A lone tryptophan, in a loop near the end of the chain, marks the site on our target, a heme-binding protein from Actinomycetes. Facing it is an 89-residue minibinder. All structures and outcomes here are computed, not measured.

Target sequence: MDAFQKLKKFADVCEEVAAARGIPICVTVLDAHNNPVLLHRMPGSGIITLEMAERKAYTSVALGCETYALKAGIQPGQPLYSLTTSSSRLIAFGGGTCVRFGSEVFGIGISGGPTEVEDMEILRDARIKFGDGEWAPDSMGTD

Starting binder: SDAGRIPTLFVRLDDGEIETVRISLDASDEELDEFFDRAEELLDKVSPIKAHVMLAILKAIGKLRDDPGFRASFQRRLDRFARALEARQ

In silico complex, binder last:
């Protein structure tokens, strides 16, 4: 299964996990050059959900990280404090991550939950259920 | 914790490329040394913003395994990385 087919399947898994929680989401995937690969919008997702999923995918590949990892650094007095106010596209809300399939890197963003926690949980559960890929560290670990 | 997981450090370099570095949560001290040697090399290829992102991610990796020995070993190398980052400021 090539990377595109894997990403299509992964997006379906995200939607299955989200639907089981009663949470309609948007899933956006960008390649390492910020080209759109796919965009899935479940019926019932909110108007800003599409924009937020895209910004999470963008941020994850632009900086090479899970988007939640930026949260501590954007606080007052921290090194990344002005990051999200200096960019119209970067976002520090959880629900974005990076994956590598073979030699190709992608950014994935999920949005639609009432808070970033639901988005992060859906992404984590989908990743575990999917079982393939080299993923950025998951901040929803056991610590 | 997920002992046996192999998290990936993604680093968007200033030249536009993305480097990836994998580390097993069962890594030996030698494997941790190699991982952090590579991470420190990448500090010369990233802006301060990306370097601080790297530090945040490395902190998260160190917490993925709930094992005091691993955490202590990882933390010693993380402290070295943080000093290397600071020295470049």
């Amino acid at each position: 299964m090539d990377a595109f087919q894997k990403l299509k399947k992964f997006a379906d898994v995200c939607e299955e996990v989200a639907a089981a929680r009663g949470i309609p989401i948007c899933v956006t995937v960008l390649d390492a050059h910020n080209n759109p690969v796919l965009l899935h919008r479940m019926p019932g997702s909110g108007i800003i959900t599409l924009e937020m999923a895209e910004r999470k995918a963008y941020t994850s590949v632009a900086l090479g990280c899970e988007t939640y990892a930026l949260k501590a650094g954007i606080q007052p007095g921290q090194p990344l404090y002005s990051l999200t106010t200096s960019s119209s596209r970067l976002i520090a809300f959880g629900g974005g991550t990076c994956v590598r399939f073979g030699s190709e890197v992608f950014g994935i963003g999920i949005s639609g939950g009432p808070t970033e926690v639901e988005d992060m949980e859906i992404l984590r559960d989908a990743r575990i259920k999917f079982g393939d890929g080299e993923w950025a560290p998951d901040s929803m670990g056991t610590d | 914790s997920d002992a046996g997981r192999i998290p990936t450090l993604f680093v968007r370099l200033d030249d536009g490329e993305i480097e990836t570095v994998r580390i097993s949560l069962d890594a030996s001290d030698e494997e941790l040394d190699e991982f952090f040697d590579r991470a420190e090399e990448l500090l010369d290829k990233v802006s301060p913003i990306k370097a601080h992102v790297m530090l945040a991610i490395l902190k998260a990796i160190g917490k993925l395994r709930d094992d005091p020995g691993f955490r202590a070993s990882f933390q010693r190398r993380l402290d070295r990385f943080a000093r290397a980052l600071e020295a470049r400021q």

On the binder's first strand, T8 shares a backbone hydrogen bond with that tryptophan, the target's W135, while F10 nestles among target residues G64, C98, V99, R100, V105, W135 and A136. The second strand makes polar contacts with the target's R100 and E134, and the second helix covers a nonpolar patch including the target's L63, C65 and L70. Each variant mutates the incumbent, the best binder so far.

Problem: What do F10V and R22K, one on each of these strands, do to the starting design?

Solution: The variant comes out far behind in the prediction and has no reliable placement. Valine lacks the broad ring of F10, and lysine may alter the salt bridge from R22 to the target's E134. Either could contribute.

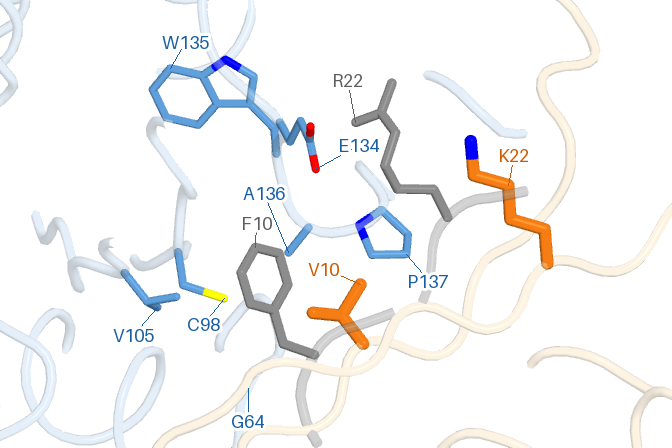
F10V and R22K, old side chains gray and new ones orange, with target residues including C98, E134 and W135 in blue. The close-ups each come from a single predicted structure, whose polar contacts are dashed; a bond that most other predictions lack is treated as absent in the text.

Problem: How about F10L with H52R, in the second helix?

Solution: This pair is expected to hurt greatly. H52 rests against the target's P79 and L80, nonpolar company that may suit arginine poorly, and leucine keeps the greasiness of F10 without its flat face. The new contacts are uncertain.

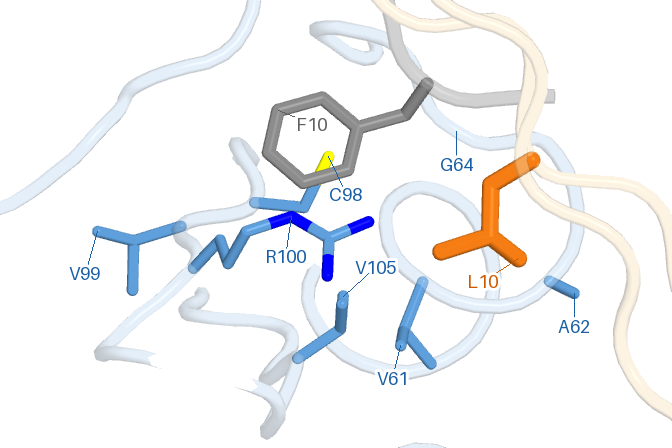
F10L beside the target's G64, C98 and R100.

Problem: What follows from F10Y plus L64D, farther along that helix?

Solution: The prediction puts it behind, without a settled pose. Tyrosine adds a hydroxyl that may not fit, while aspartate brings negative charge where L64 grazes the target's acidic D138.

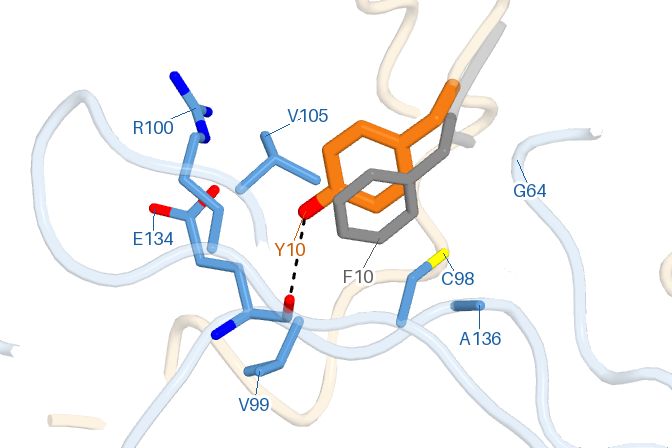
F10Y among the target's C98, V99 and V105.

Problem: What does F10I do alone?

Solution: It comes out far behind in the prediction, with no dependable docking. Here the loss belongs to one position. Isoleucine is also hydrophobic, so the pocket probably selects for size and shape as well.

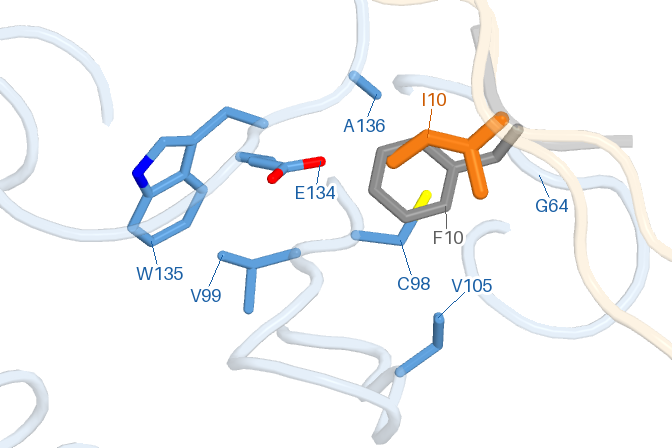
F10I near the target's C98, V105 and W135.

Problem: How do the first-strand mutations T8Y and F10M fare?

Solution: Together they are expected to hurt. Flexible methionine may be a poor substitute for a rigid ring. The T8 bond to the target's W135 needs only backbone, but the model is too unsure to show whether it survives.

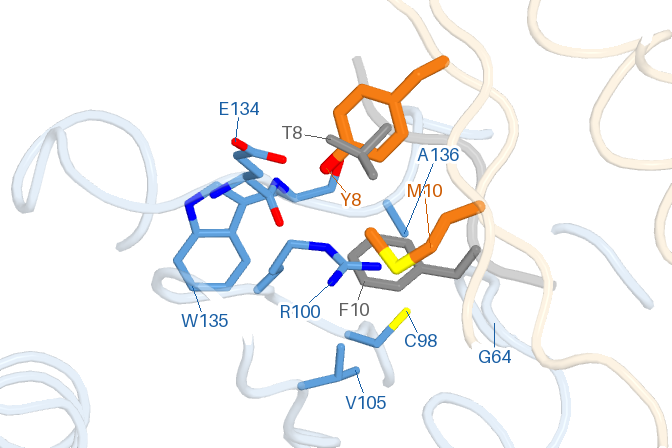
T8Y and F10M with the target's R100, E134 and W135.

Problem: Suppose F10Y comes with K50R, in the second helix?

Solution: The variant lands far behind in the prediction, its position unresolved. K50 has no lasting target contact to lose. Both F10Y variants trail, which casts suspicion on the hydroxyl without isolating it.

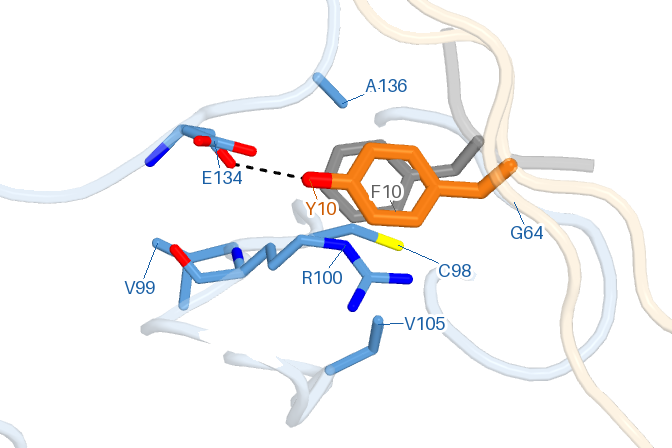
F10Y facing the target's G64, R100 and A136.

Problem: And P7A, in the loop before the first strand, with F10T?

Solution: These are expected to hurt badly, and no trustworthy pose emerges. Alanine removes the proline ring that lies against the target's P137, and small, polar threonine probably cannot fill the space F10 leaves. The starting design remains the incumbent.

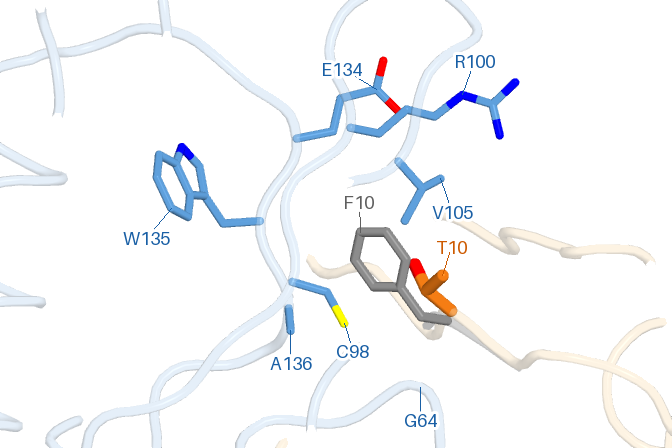
F10T, laid onto the earlier design's pose, near the target's C98, V105 and W135.

Problem: What happens with R12K in the first strand and A60I in the second helix?

Solution: The variant comes out far ahead in the prediction and becomes the incumbent. Lysine keeps arginine's hydrogen bonds to the target backbone at A32 and V61, and extends its packing from the target's A62 to V61 and L63. Isoleucine reaches the target's A69 and S139, where alanine has no regular partner. The added packing at either position may outweigh the loss of the bond between T8 and the target's W135.

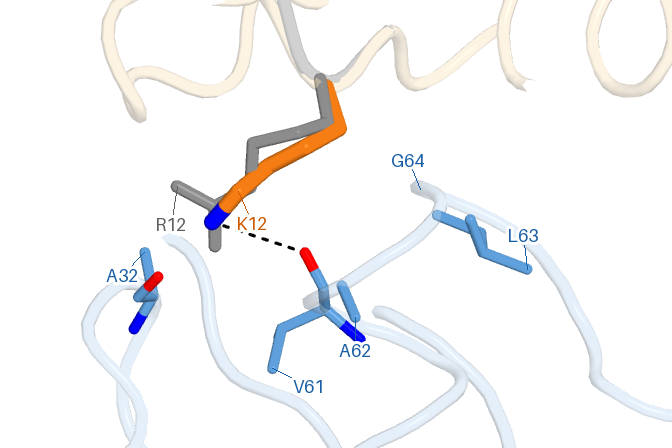
R12K alongside the target's A32, V61 and L63.

Problem: Where do A56L and L64K, both in the second helix, leave the design?

Solution: Ahead in the prediction, so both are carried forward. A56 only brushes the target's A69, whereas leucine settles against its A72 and G73. Lysine replaces the glancing contacts of L64 with a hydrogen bond to the target's D138 backbone. Either gain could explain the result.

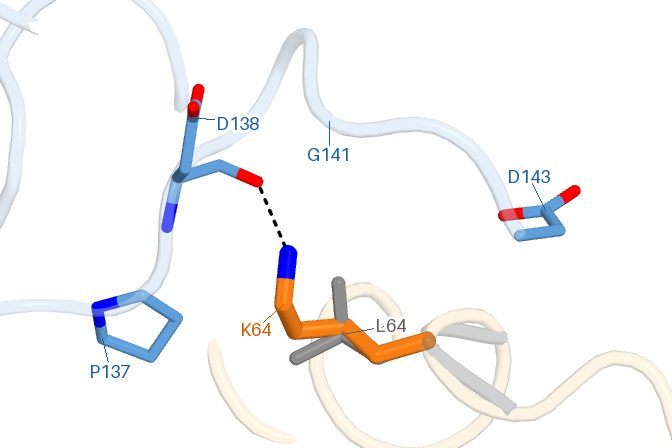
L64K by the target's D138, G141 and D143.

Problem: What does F10L alone do to this incumbent?

Solution: It is expected to hurt. Leucine retains only the target's C98 and R100 as packing partners, and the binder's K12 loses its bond to the target's V61. The ring seems to steady neighbouring contacts too.

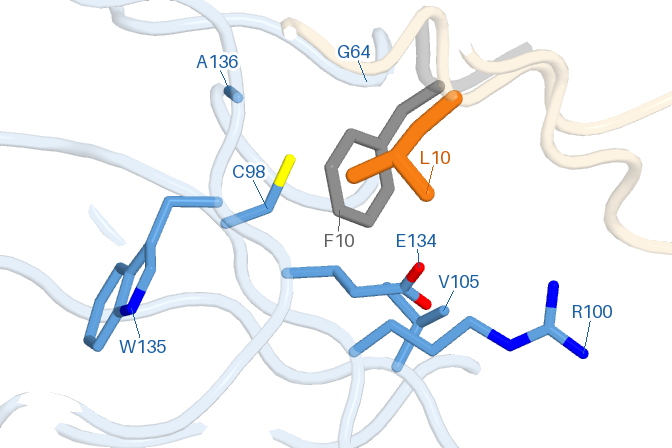
F10L amid the target's C98, R100 and W135.

Problem: How does K50V, in the second helix, compare?

Solution: It comes out ahead in the prediction and is kept. Lysine skims the target's A62, valine skims its L63, and the binder's F10 loses contact with the target's E134. These contacts do not explain the gain.

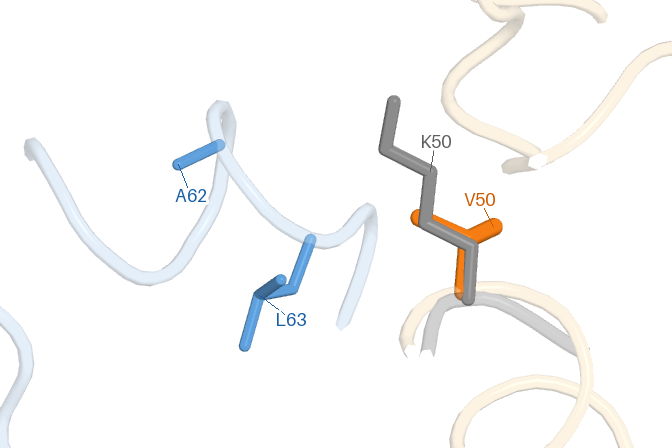
K50V next to the target's A62 and L63.

Problem: What of E17R, in the second strand, with L56A?

Solution: The pair falls behind in the prediction. Arginine gives up the hydrogen bond from E17 to the target's H33, and alanine is too short to cover the target's L70, A72 and G73. The binder's R22 also loses its salt bridge, so the cost may be shared.

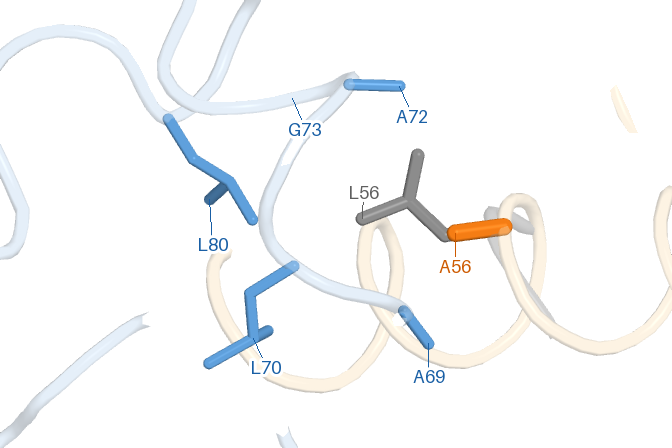
L56A opposite the target's L70, A72 and G73.

Problem: What is the effect of P7A with I60L?

Solution: The prediction is about level, and the incumbent stays. P7 now has only a faint contact with the target's P137 to lose. Leucine still meets the target's S139 and exchanges its A69 for P137, apparently an even trade.

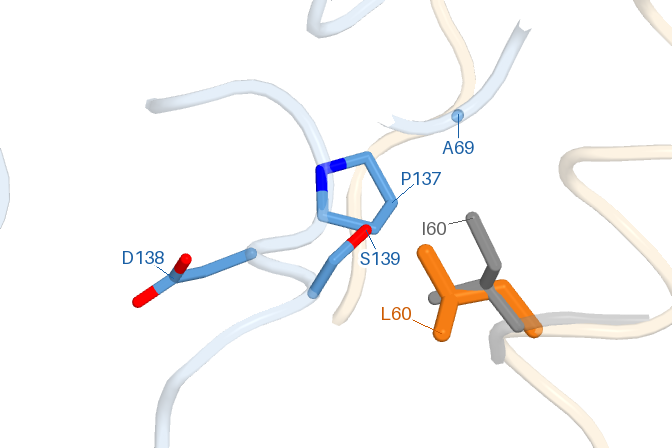
I60L with the target's A69, P137 and S139.

Problem: How does the second helix take V53A?

Solution: The mutation is expected to hurt. Valine fits against the target's L63, C65 and L70, while alanine hardly reaches the surface, probably leaving a gap. The binder's I49 picks up the target's L63, but K12 loses hold of the target's V61.

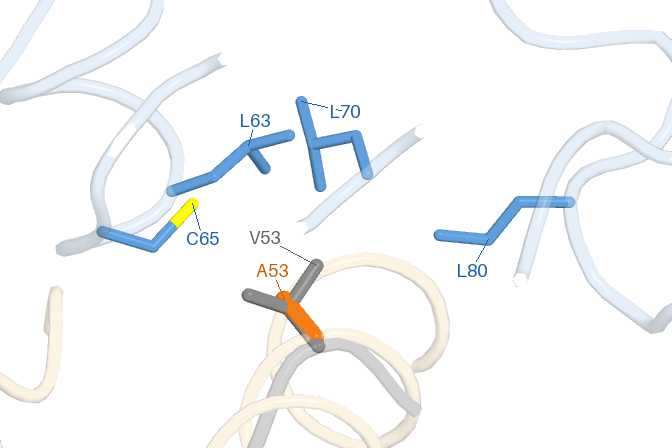
V53A over the target's L63, C65 and L70.

Problem: And I57V, one turn along?

Solution: It roughly ties in the prediction and is not adopted. The shorter side chain keeps the target's P137 but leaves its C65. A new salt bridge from the binder's K64 to the target's D138 may compensate.

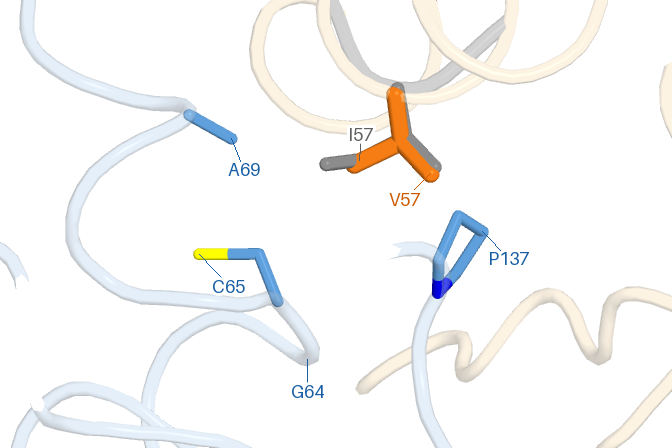
I57V near the target's C65 and P137.

Problem: With V50 now in the binder, what does F10L do?

Solution: It again comes out behind in the prediction. Leucine touches the target's G64, C98 and A136 but misses V99, R100, V105 and W135. The binder's K12 once more loses contacts, supporting the idea that the ring positions the strand.

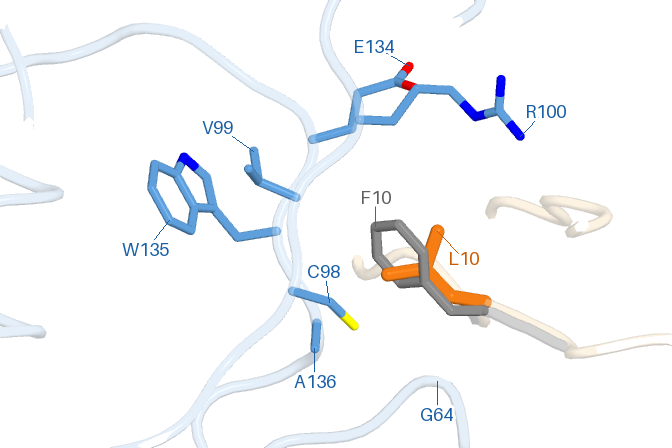
F10L with the target's G64, C98 and A136.

Problem: What do L56Q and K64R do together?

Solution: They are expected to hurt. Polar glutamine only skirts the nonpolar surface that leucine covers, and the binder's V53 slips off the target's L70. Arginine keeps the bond to the target's D138, but those to G141 and D143 disappear. The two effects cannot be separated.

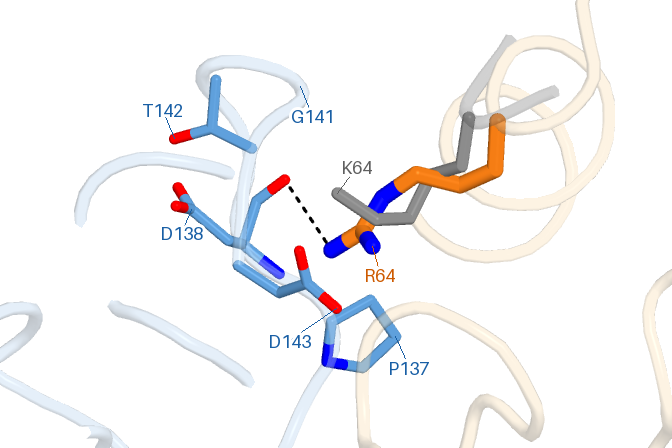
K64R beside the target's D138, G141 and D143.

The best design carries R12K, K50V, A56L, A60I and L64K. It comes out far ahead of the start in the prediction, with a confidently modelled interface.

Final binder: SDAGRIPTLFVKLDDGEIETVRISLDASDEELDEFFDRAEELLDKVSPIVAHVMLLILKIIGKKRDDPGFRASFQRRLDRFARALEARQ

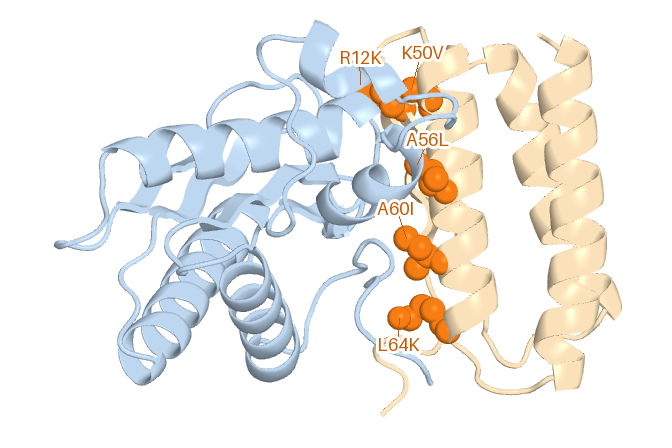
The final complex, target pale blue and binder pale orange, with side chains that differ from the start as orange spheres.

Above all, the predictions favor phenylalanine at binder position 10, filling the pocket lined by the target's C98, V105 and W135. Around it, they favor a design with K12 bonding to the target backbone, while E17, T20 and R22 pair with the target's H33, R100 and E134, although none of these is tested alone.

Along the binder's second helix, they favor nonpolar side chains large enough to reach the target: valine at 53 and, on evidence from paired mutations, leucine at 56 and isoleucine or leucine at 60. Position 57 accepts isoleucine or valine, valine is preferred to lysine at 50, and lysine at 64 appears to suit the backbone of the target's tail. They disfavor replacing the ring at 10, shrinking 53 to alanine and, less certainly, making 56 small or polar.